User: The target is Cel A, the putative cellobiose-specific IIB component of a bacterial PTS system.

Target sequence: MKTLMIVCAGGVTSSLMAQNVVKSAVSEGLDAILVFPEDVKYKDRFRENFGGWDLVVVMGPVGGITAGKFRDYKEQVDAVLVAPQVKYMYKTVEEVLGELAIPCANIDSLDFGRMRGDKILVQGLALIDQKNSK

Starting minibinder, 70 residues: DRRKAELRRFQDEFFDEIYSQASQILDRAYREGADADRLLQIKAEIDKPLWELYREYRPQFPALLERLQQ

A model of the two together, with the target as the first chain:
Amino acid sequence: MKTLMIVCAGGVTSSLMAQNVVKSAVSEGLDAILVFPEDVKYKDRFRENFGGWDLVVVMGPVGGITAGKFRDYKEQVDAVLVAPQVKYMYKTVEEVLGELAIPCANIDSLDFGRMRGDKILVQGLALIDQKNSK
Amino acid sequence: DRRKAELRRFQDEFFDEIYSQASQILDRAYREGADADRLLQIKAEIDKPLWELYREYRPQFPALLERLQQ
């Protein structure tokens, strides 16, 4: 199971884009699903519910990373993509995730605006593979 | 696998219509010359009703997960 988190300003304002990432994964033959931070919060329940899936995409607010509680999710999240609307928070996000060895990147504004789930899926999977290269 | 299909179908029921409408609007704007900033502005307007949809979705998804766990 791979877990990709996408962070935005609200909790749900990028869910259509995140769902498009999921649908791209399904079209590639992956068992993929969109969830929210409350579905990921407890490690054992998360693994019980989703351990048989290929890809889990988590959609949540950027404040979930910067507010000091993200360490509780560190084992459940493999990579983070940052929506362009919260790009101004990227350095803070990178600092927090760097301490946890979780790779992150910005989503290109045009890819996000066009809801290019196919490109964003490739980007997210590449980050997860980068983490696993060692 | 029946559990995965049920979860996929449930999630599709909530989001596919809005996704299809959003994609058509943004694709048209892009073809008409909208740049990234304009597409993000249009997307922000499309995203406004998602809070109501999320409020409806949120209690039903965990309930379905529990039911499928048996």
């Amino acid at each position: 199971m791979k877990t990709l988190m996408i962070v935005c300003a609200g909790g749900v304002t990028s869910s259509l884009m995140a769902q498009n990432v999921v649908k791209s994964a399904v079209s590639e033959g992956l068992d993929a699903i969109l969830v929210f931070p409350e579905d990921v919060k407890y490690k054992d329940r998360f693994r019980e519910n989703f351990g048989g899936w290929d890809l889990v995409v988590v959609m949540g607010p950027v404040g979930g990373i910067t507010a000091g509680k993200f360490r509780d999710y560190k084992e459940q999240v493999d990579a983070v993509l940052v929506a362009p609307q919260v790009k101004y928070m990227y350095k803070t996000v990178e600092e927090v995730l760097g301490e946890l060895a979780i790779p992150c990147a910005n989503i290109d504004s045009l890819d996000f605006g066009r809801m290019r789930g196919d490109k964003i899926l490739v980007q997210g999977l590449a980050l997860i593979d980068q983490k696993n290269s060692k | 696998d029946r559990r995965k299909a049920e979860l996929r179908r449930f999630q599709d029921e909530f989001f596919d219509e809005i996704y299809s409408q959003a994609s058509q609007i943004l694709d048209r704007a892009y073809r008409e010359g909208a740049d990234a900033d304009r597409l993000l502005q249009i997307k922000a307007e499309i995203d406004k009703p998602l809070w109501e949809l999320y409020r409806e979705y949120r209690p039903q998804f965990p309930a379905l997960l529990e039911r499928l766990q048996q």

How does this design sit on the target?

Advisor: It lies across the target on two helices. All structures and binding effects here are computed, not measured.

On binder helix 1, K4 pairs with target D31, Q11 hydrogen-bonds to the backbone of target L34, and D12 and D16 form salt bridges with target K23. On helix 2, L40 rests against target P84 and F112, while D47, L50 and W51 cover the loop bearing target G10, V12 and T13. Further along, binder Y54 and R58 engage target E38, and binder F61 and L65 meet target F50.

User: Call the best design so far the parent. In what direction, if any, would D47I move binding?

Advisor: Sharply downward, by prediction. In the parent, binder D47 on helix 2 lies against target T13. With isoleucine, the binder has no reliable placement, so there are no new contacts to read. A small polar group may suit this threonine better than a branched hydrocarbon does.

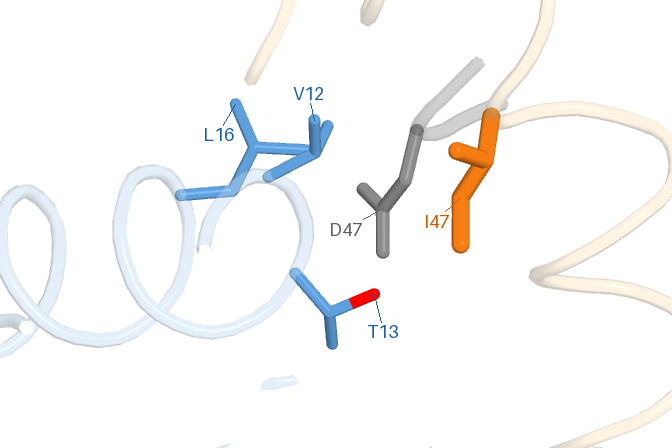
D47I near target V12, T13 and L16, with the old side chain gray, the new one orange and target residues blue. These views use one predicted model apiece and draw its polar contacts as dashes; the description keeps to bonds found in a majority of the models.

User: Is W51M likely to reinforce the interaction?

Advisor: No, it is predicted to stay much as it is, and the parent is kept. The binder's tryptophan touches target G10 and V12, while methionine reaches only V12. A flexible hydrophobic chain appears sufficient here.

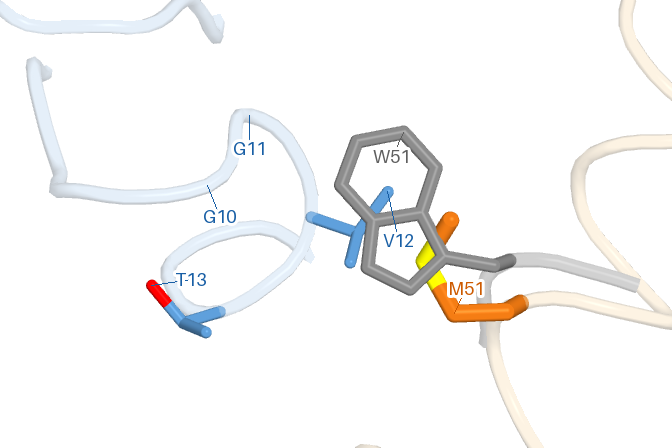
W51M beside target G10, G11, V12 and T13.

User: Would D16L/D47A bind better or worse than the parent?

Advisor: Far worse, in the prediction. The mutations remove the binder carboxylates that pair with target K23 and lie against target T13, and no dependable arrangement emerges. Either loss could be responsible.

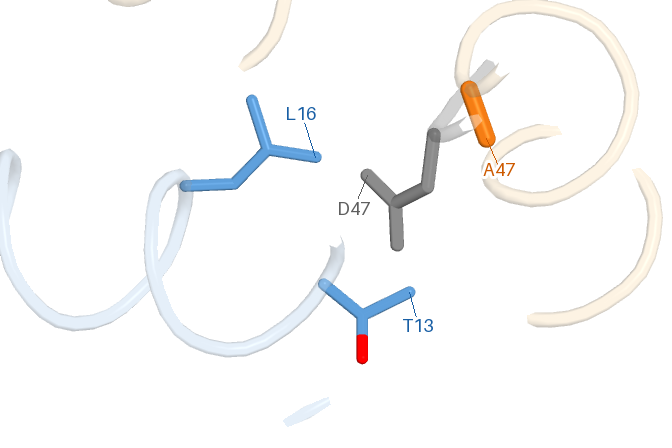
D47A near target T13 and L16.

User: Evaluate how D47L/Q69K compares with the parent.

Advisor: It is expected to underperform badly. Binder D47 again gives way to a hydrophobe, and Q69, late in helix 2, loses the amide that hydrogen-bonds to target N49. The complex is too uncertain to show what either replacement does.

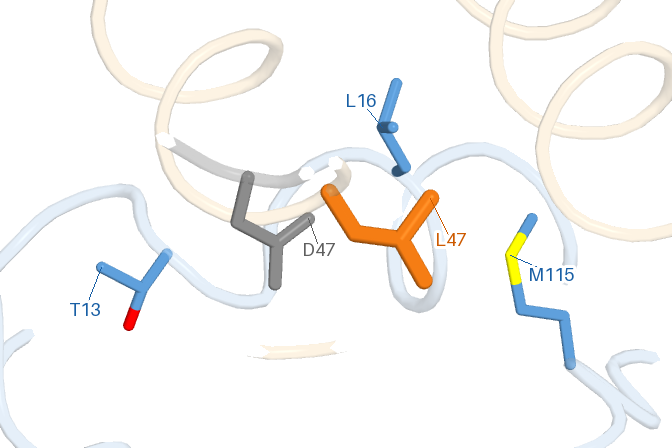
D47L laid onto the parent's pose, with target T13, L16 and M115.

User: Evaluate L50R: better binder, worse binder, or equivalent?

Advisor: Equivalent, as modelled, so it is not adopted. Leucine contacts target T13 and L16, whereas arginine lies against target V12, perhaps through its aliphatic stem. Binder Y54 switches its hydrogen bond from target E38 to S15. Gains and losses may cancel.

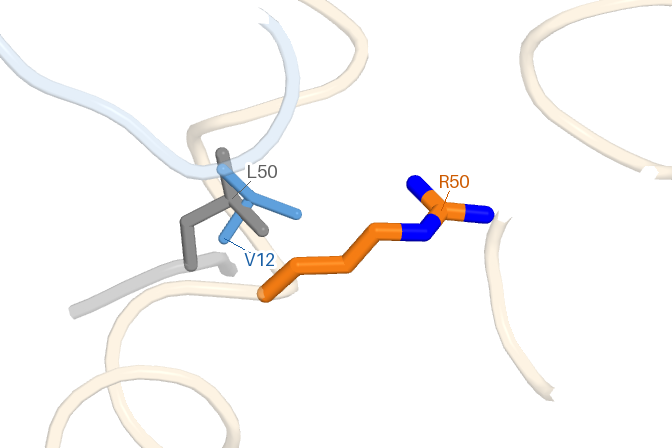
L50R beside target V12, with the parent laid onto the new pose.

User: Which way, if any, would K43I move binding?

Advisor: Predicted binding stays put, and so does the parent. The lysine, on helix 2, hydrogen-bonds to the backbone of target T13 and touches target F112 and M115. Isoleucine cannot make that bond but nestles against target T13, F112 and G113. Binder D47 gains a hydrogen bond to target T13, which may compensate.

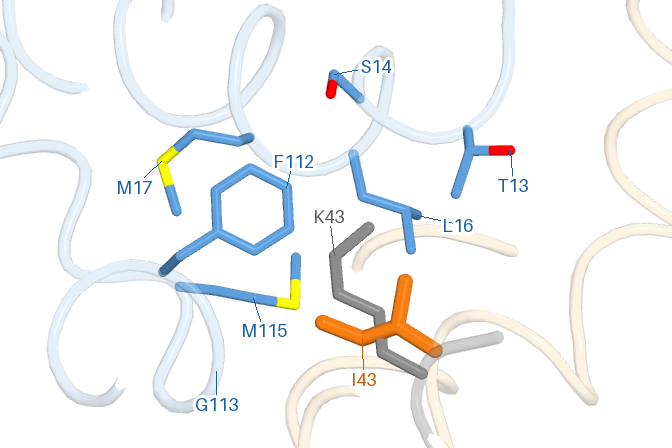
K43I among target T13, F112, G113 and M115.

User: Is the interaction likely to be reinforced by D16Q/D47F?

Advisor: No, it is predicted to be severely undermined. Glutamine lacks the charge that binder D16 offers target K23, and phenylalanine brings a bulky ring to the position facing target T13. No trustworthy complex results, and the two effects cannot be separated.

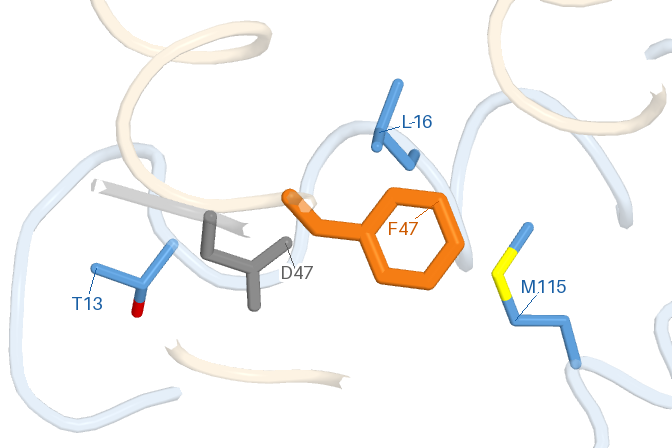
D47F laid onto the parent's pose, with target T13, L16 and M115.

User: Would L40A bind better or worse than the parent?

Advisor: Worse, as computed. The leucine, early in helix 2, fits against target P84 and F112, while alanine makes no lasting contact. Binder K43 also loses its bond to the target T13 backbone. This hydrophobic patch seems to need a longer side chain.

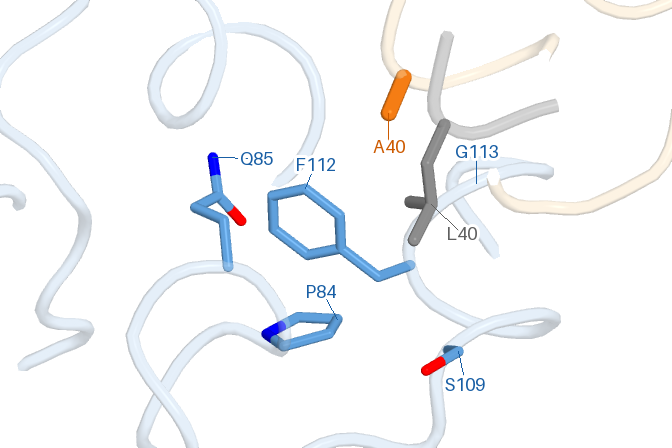
L40A facing target P84, Q85, S109 and F112.

User: Evaluate how Q11N/Q69R affects the binder.

Advisor: It is predicted to underperform the parent. Asparagine keeps the hydrogen bond to the target L34 backbone and adds one to target Q19, but loses glutamine's close fit against those residues. Arginine trades a hydrogen bond to target N49 for a salt bridge with target E48. Shortening position 11 may be the cost, though this step does not isolate it.

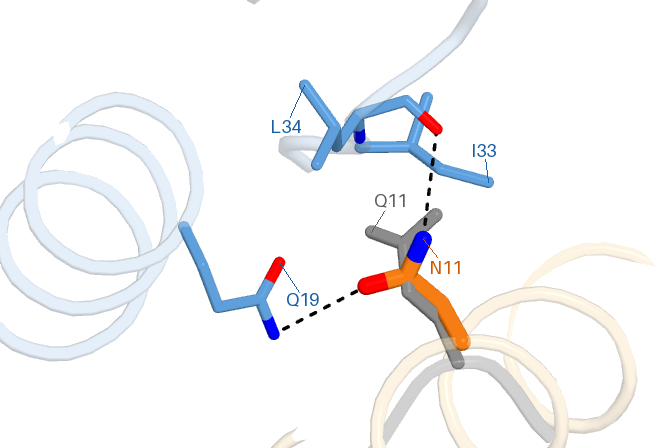
Q11N beside target Q19, I33 and L34.

User: Is Q11V/F61S a better binder, a worse one, or equivalent?

Advisor: A much worse binder, by prediction, with no settled position on the target. Valine cannot reproduce glutamine's side-chain bond to the target L34 backbone. Serine removes the helix 2 ring that sits against target I33, V35, D39 and F50. Both losses plausibly matter.

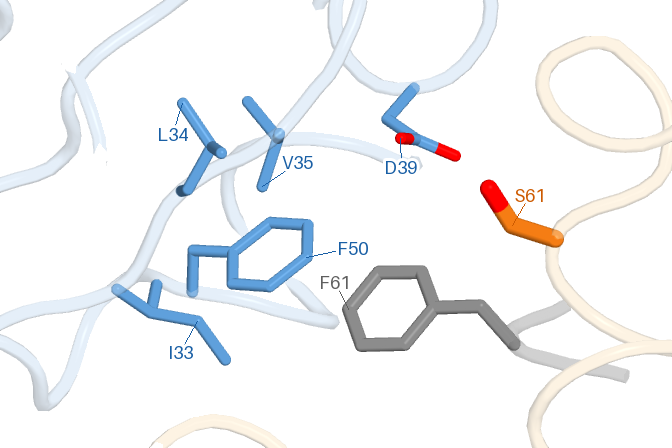
F61S laid onto the parent's pose, with target I33, V35, D39 and F50.

User: In what direction would L65A move binding, if at all?

Advisor: Downward, in the model. The leucine, late in helix 2, spans target N49 and F50, while alanine retains only F50. Binder Y54 also loses its bond to target E38, and binder Y57 leaves target F36. Leucine's bulk may help seat this whole stretch.

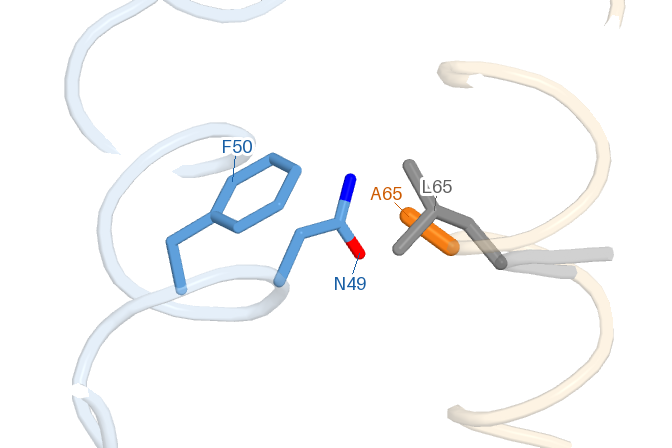
L65A beside target N49 and F50.

User: Is Y57F likely to strengthen the interaction?

Advisor: No, it is expected to weaken it. Either ring on helix 2 rests on target F36, so the local contacts do not explain the result. Farther away, binder D12 loses its salt bridge with target K23 and binder Q11 leaves target Q19, suggesting a shift in seating.

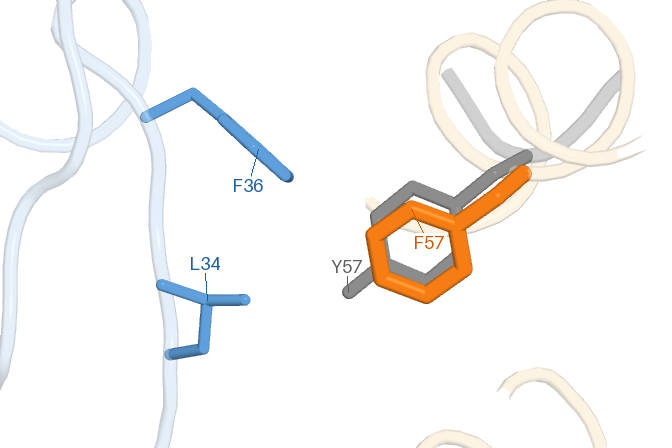
Y57F near target L34 and F36.

User: Would L40H/Y57F bind better or worse than the parent?

Advisor: Worse, by prediction. Histidine keeps target P84 and hydrogen-bonds to target Q85 and the S109 backbone, but gives up target F112. Binder F57 stays on target F36, and binder D12 again loses target K23. Since Y57F is unfavorable alone, histidine's own effect is unclear, but its new bonds do not rescue the pair.

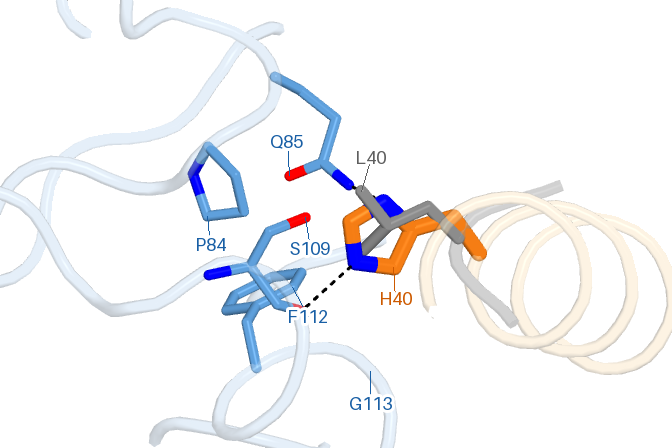
L40H among target P84, Q85, S109 and F112.

User: Evaluate K43S/I46F against the parent.

Advisor: It is predicted to outperform the parent, and takes its place. On helix 2, I46 only grazes target L16, whereas phenylalanine packs against it. Serine gives up lysine's bond to the target T13 backbone and merely brushes target Q85 and F112. Better hydrophobic cover of target L16 is a plausible reason, but neither mutation is tested alone.

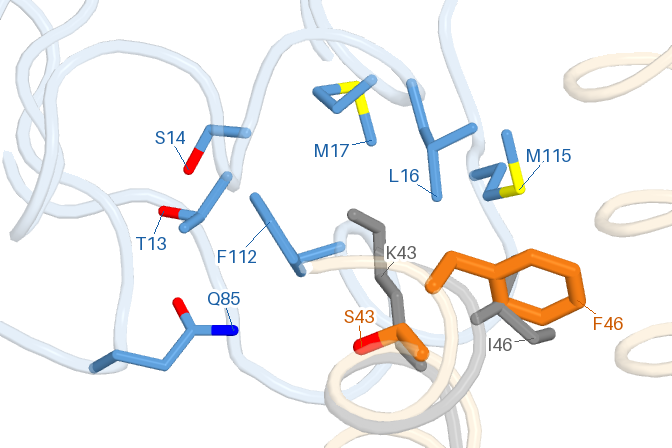
K43S/I46F with target T13, L16, Q85 and F112.

User: Evaluate Y19G on this parent: better, worse, or equivalent?

Advisor: Better, as modelled, and it is carried forward. In this parent, the helix 1 tyrosine hydrogen-bonds to target S15 and presses on target S15, L16 and Q19. Glycine hardly reaches L16, but binder D12 gains a hydrogen bond to target Q19, and binder L50 and F61 gain contact with target T13 and V35, respectively. Glycine usually destabilizes helices, so the benefit may come from removing a ring that hinders close seating.

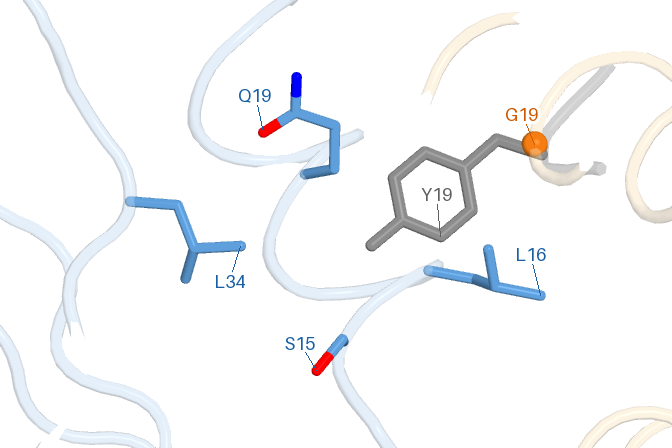
Y19G near target S15, L16, Q19 and L34.

User: In what direction, if any, would P62Q/Q69R move binding?

Advisor: Upward, by prediction, and both mutations are kept. Binder position 62 has no persistent target contact before or after, but replacing proline may steady helix 2. Binder Q69 only skims target E48 and N49 in this parent. Arginine forms a salt bridge with E48, although it sits near the positive target R45. Q69R also appears in the unfavorable Q11N pair, so it cannot be credited alone.

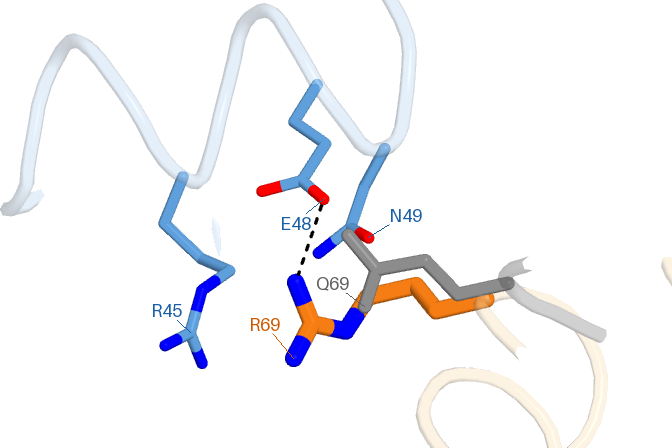
Q69R beside target R45, E48 and N49.

User: Which design is best overall?

Advisor: The one carrying Y19G/K43S/I46F/P62Q/Q69R. It is predicted to bind far better than the start, with a confidently modelled interface.

Final sequence: DRRKAELRRFQDEFFDEIGSQASQILDRAYREGADADRLLQISAEFDKPLWELYREYRPQFQALLERLRQ

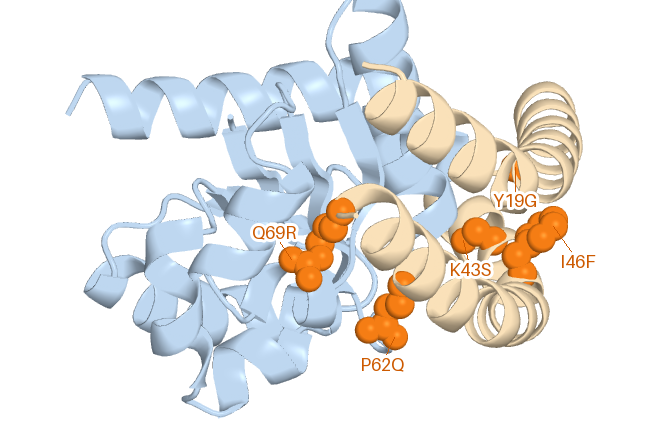
The final complex, with the target pale blue, the binder pale orange and side chains that differ from the start as orange spheres.

User: What does this target want from a binder?

Advisor: The predictions favor substantial hydrophobic side chains along binder helix 2: L40 on target P84 and F112, F46 on target L16, F61 on target I33 and F50, and L65 on target F50. They prefer tyrosine to phenylalanine at binder position 57, but tolerate K43I, L50R and W51M individually.

The favored polar arrangement puts binder D47 at target T13, Q11 at the target L34 backbone, D12 and D16 at target K23, and R58 and R69 at target E38 and E48, respectively. Not all of these are tested individually. Glycine is favored over tyrosine at binder position 19 once S43 and F46 are present, and glutamine at 62 is favored together with R69.

The predictions argue against trimming binder L40 or L65 to alanine, and against Q11V/F61S. Their most consistent warning concerns binder D47: every variant with a hydrophobic residue there is predicted to bind far worse.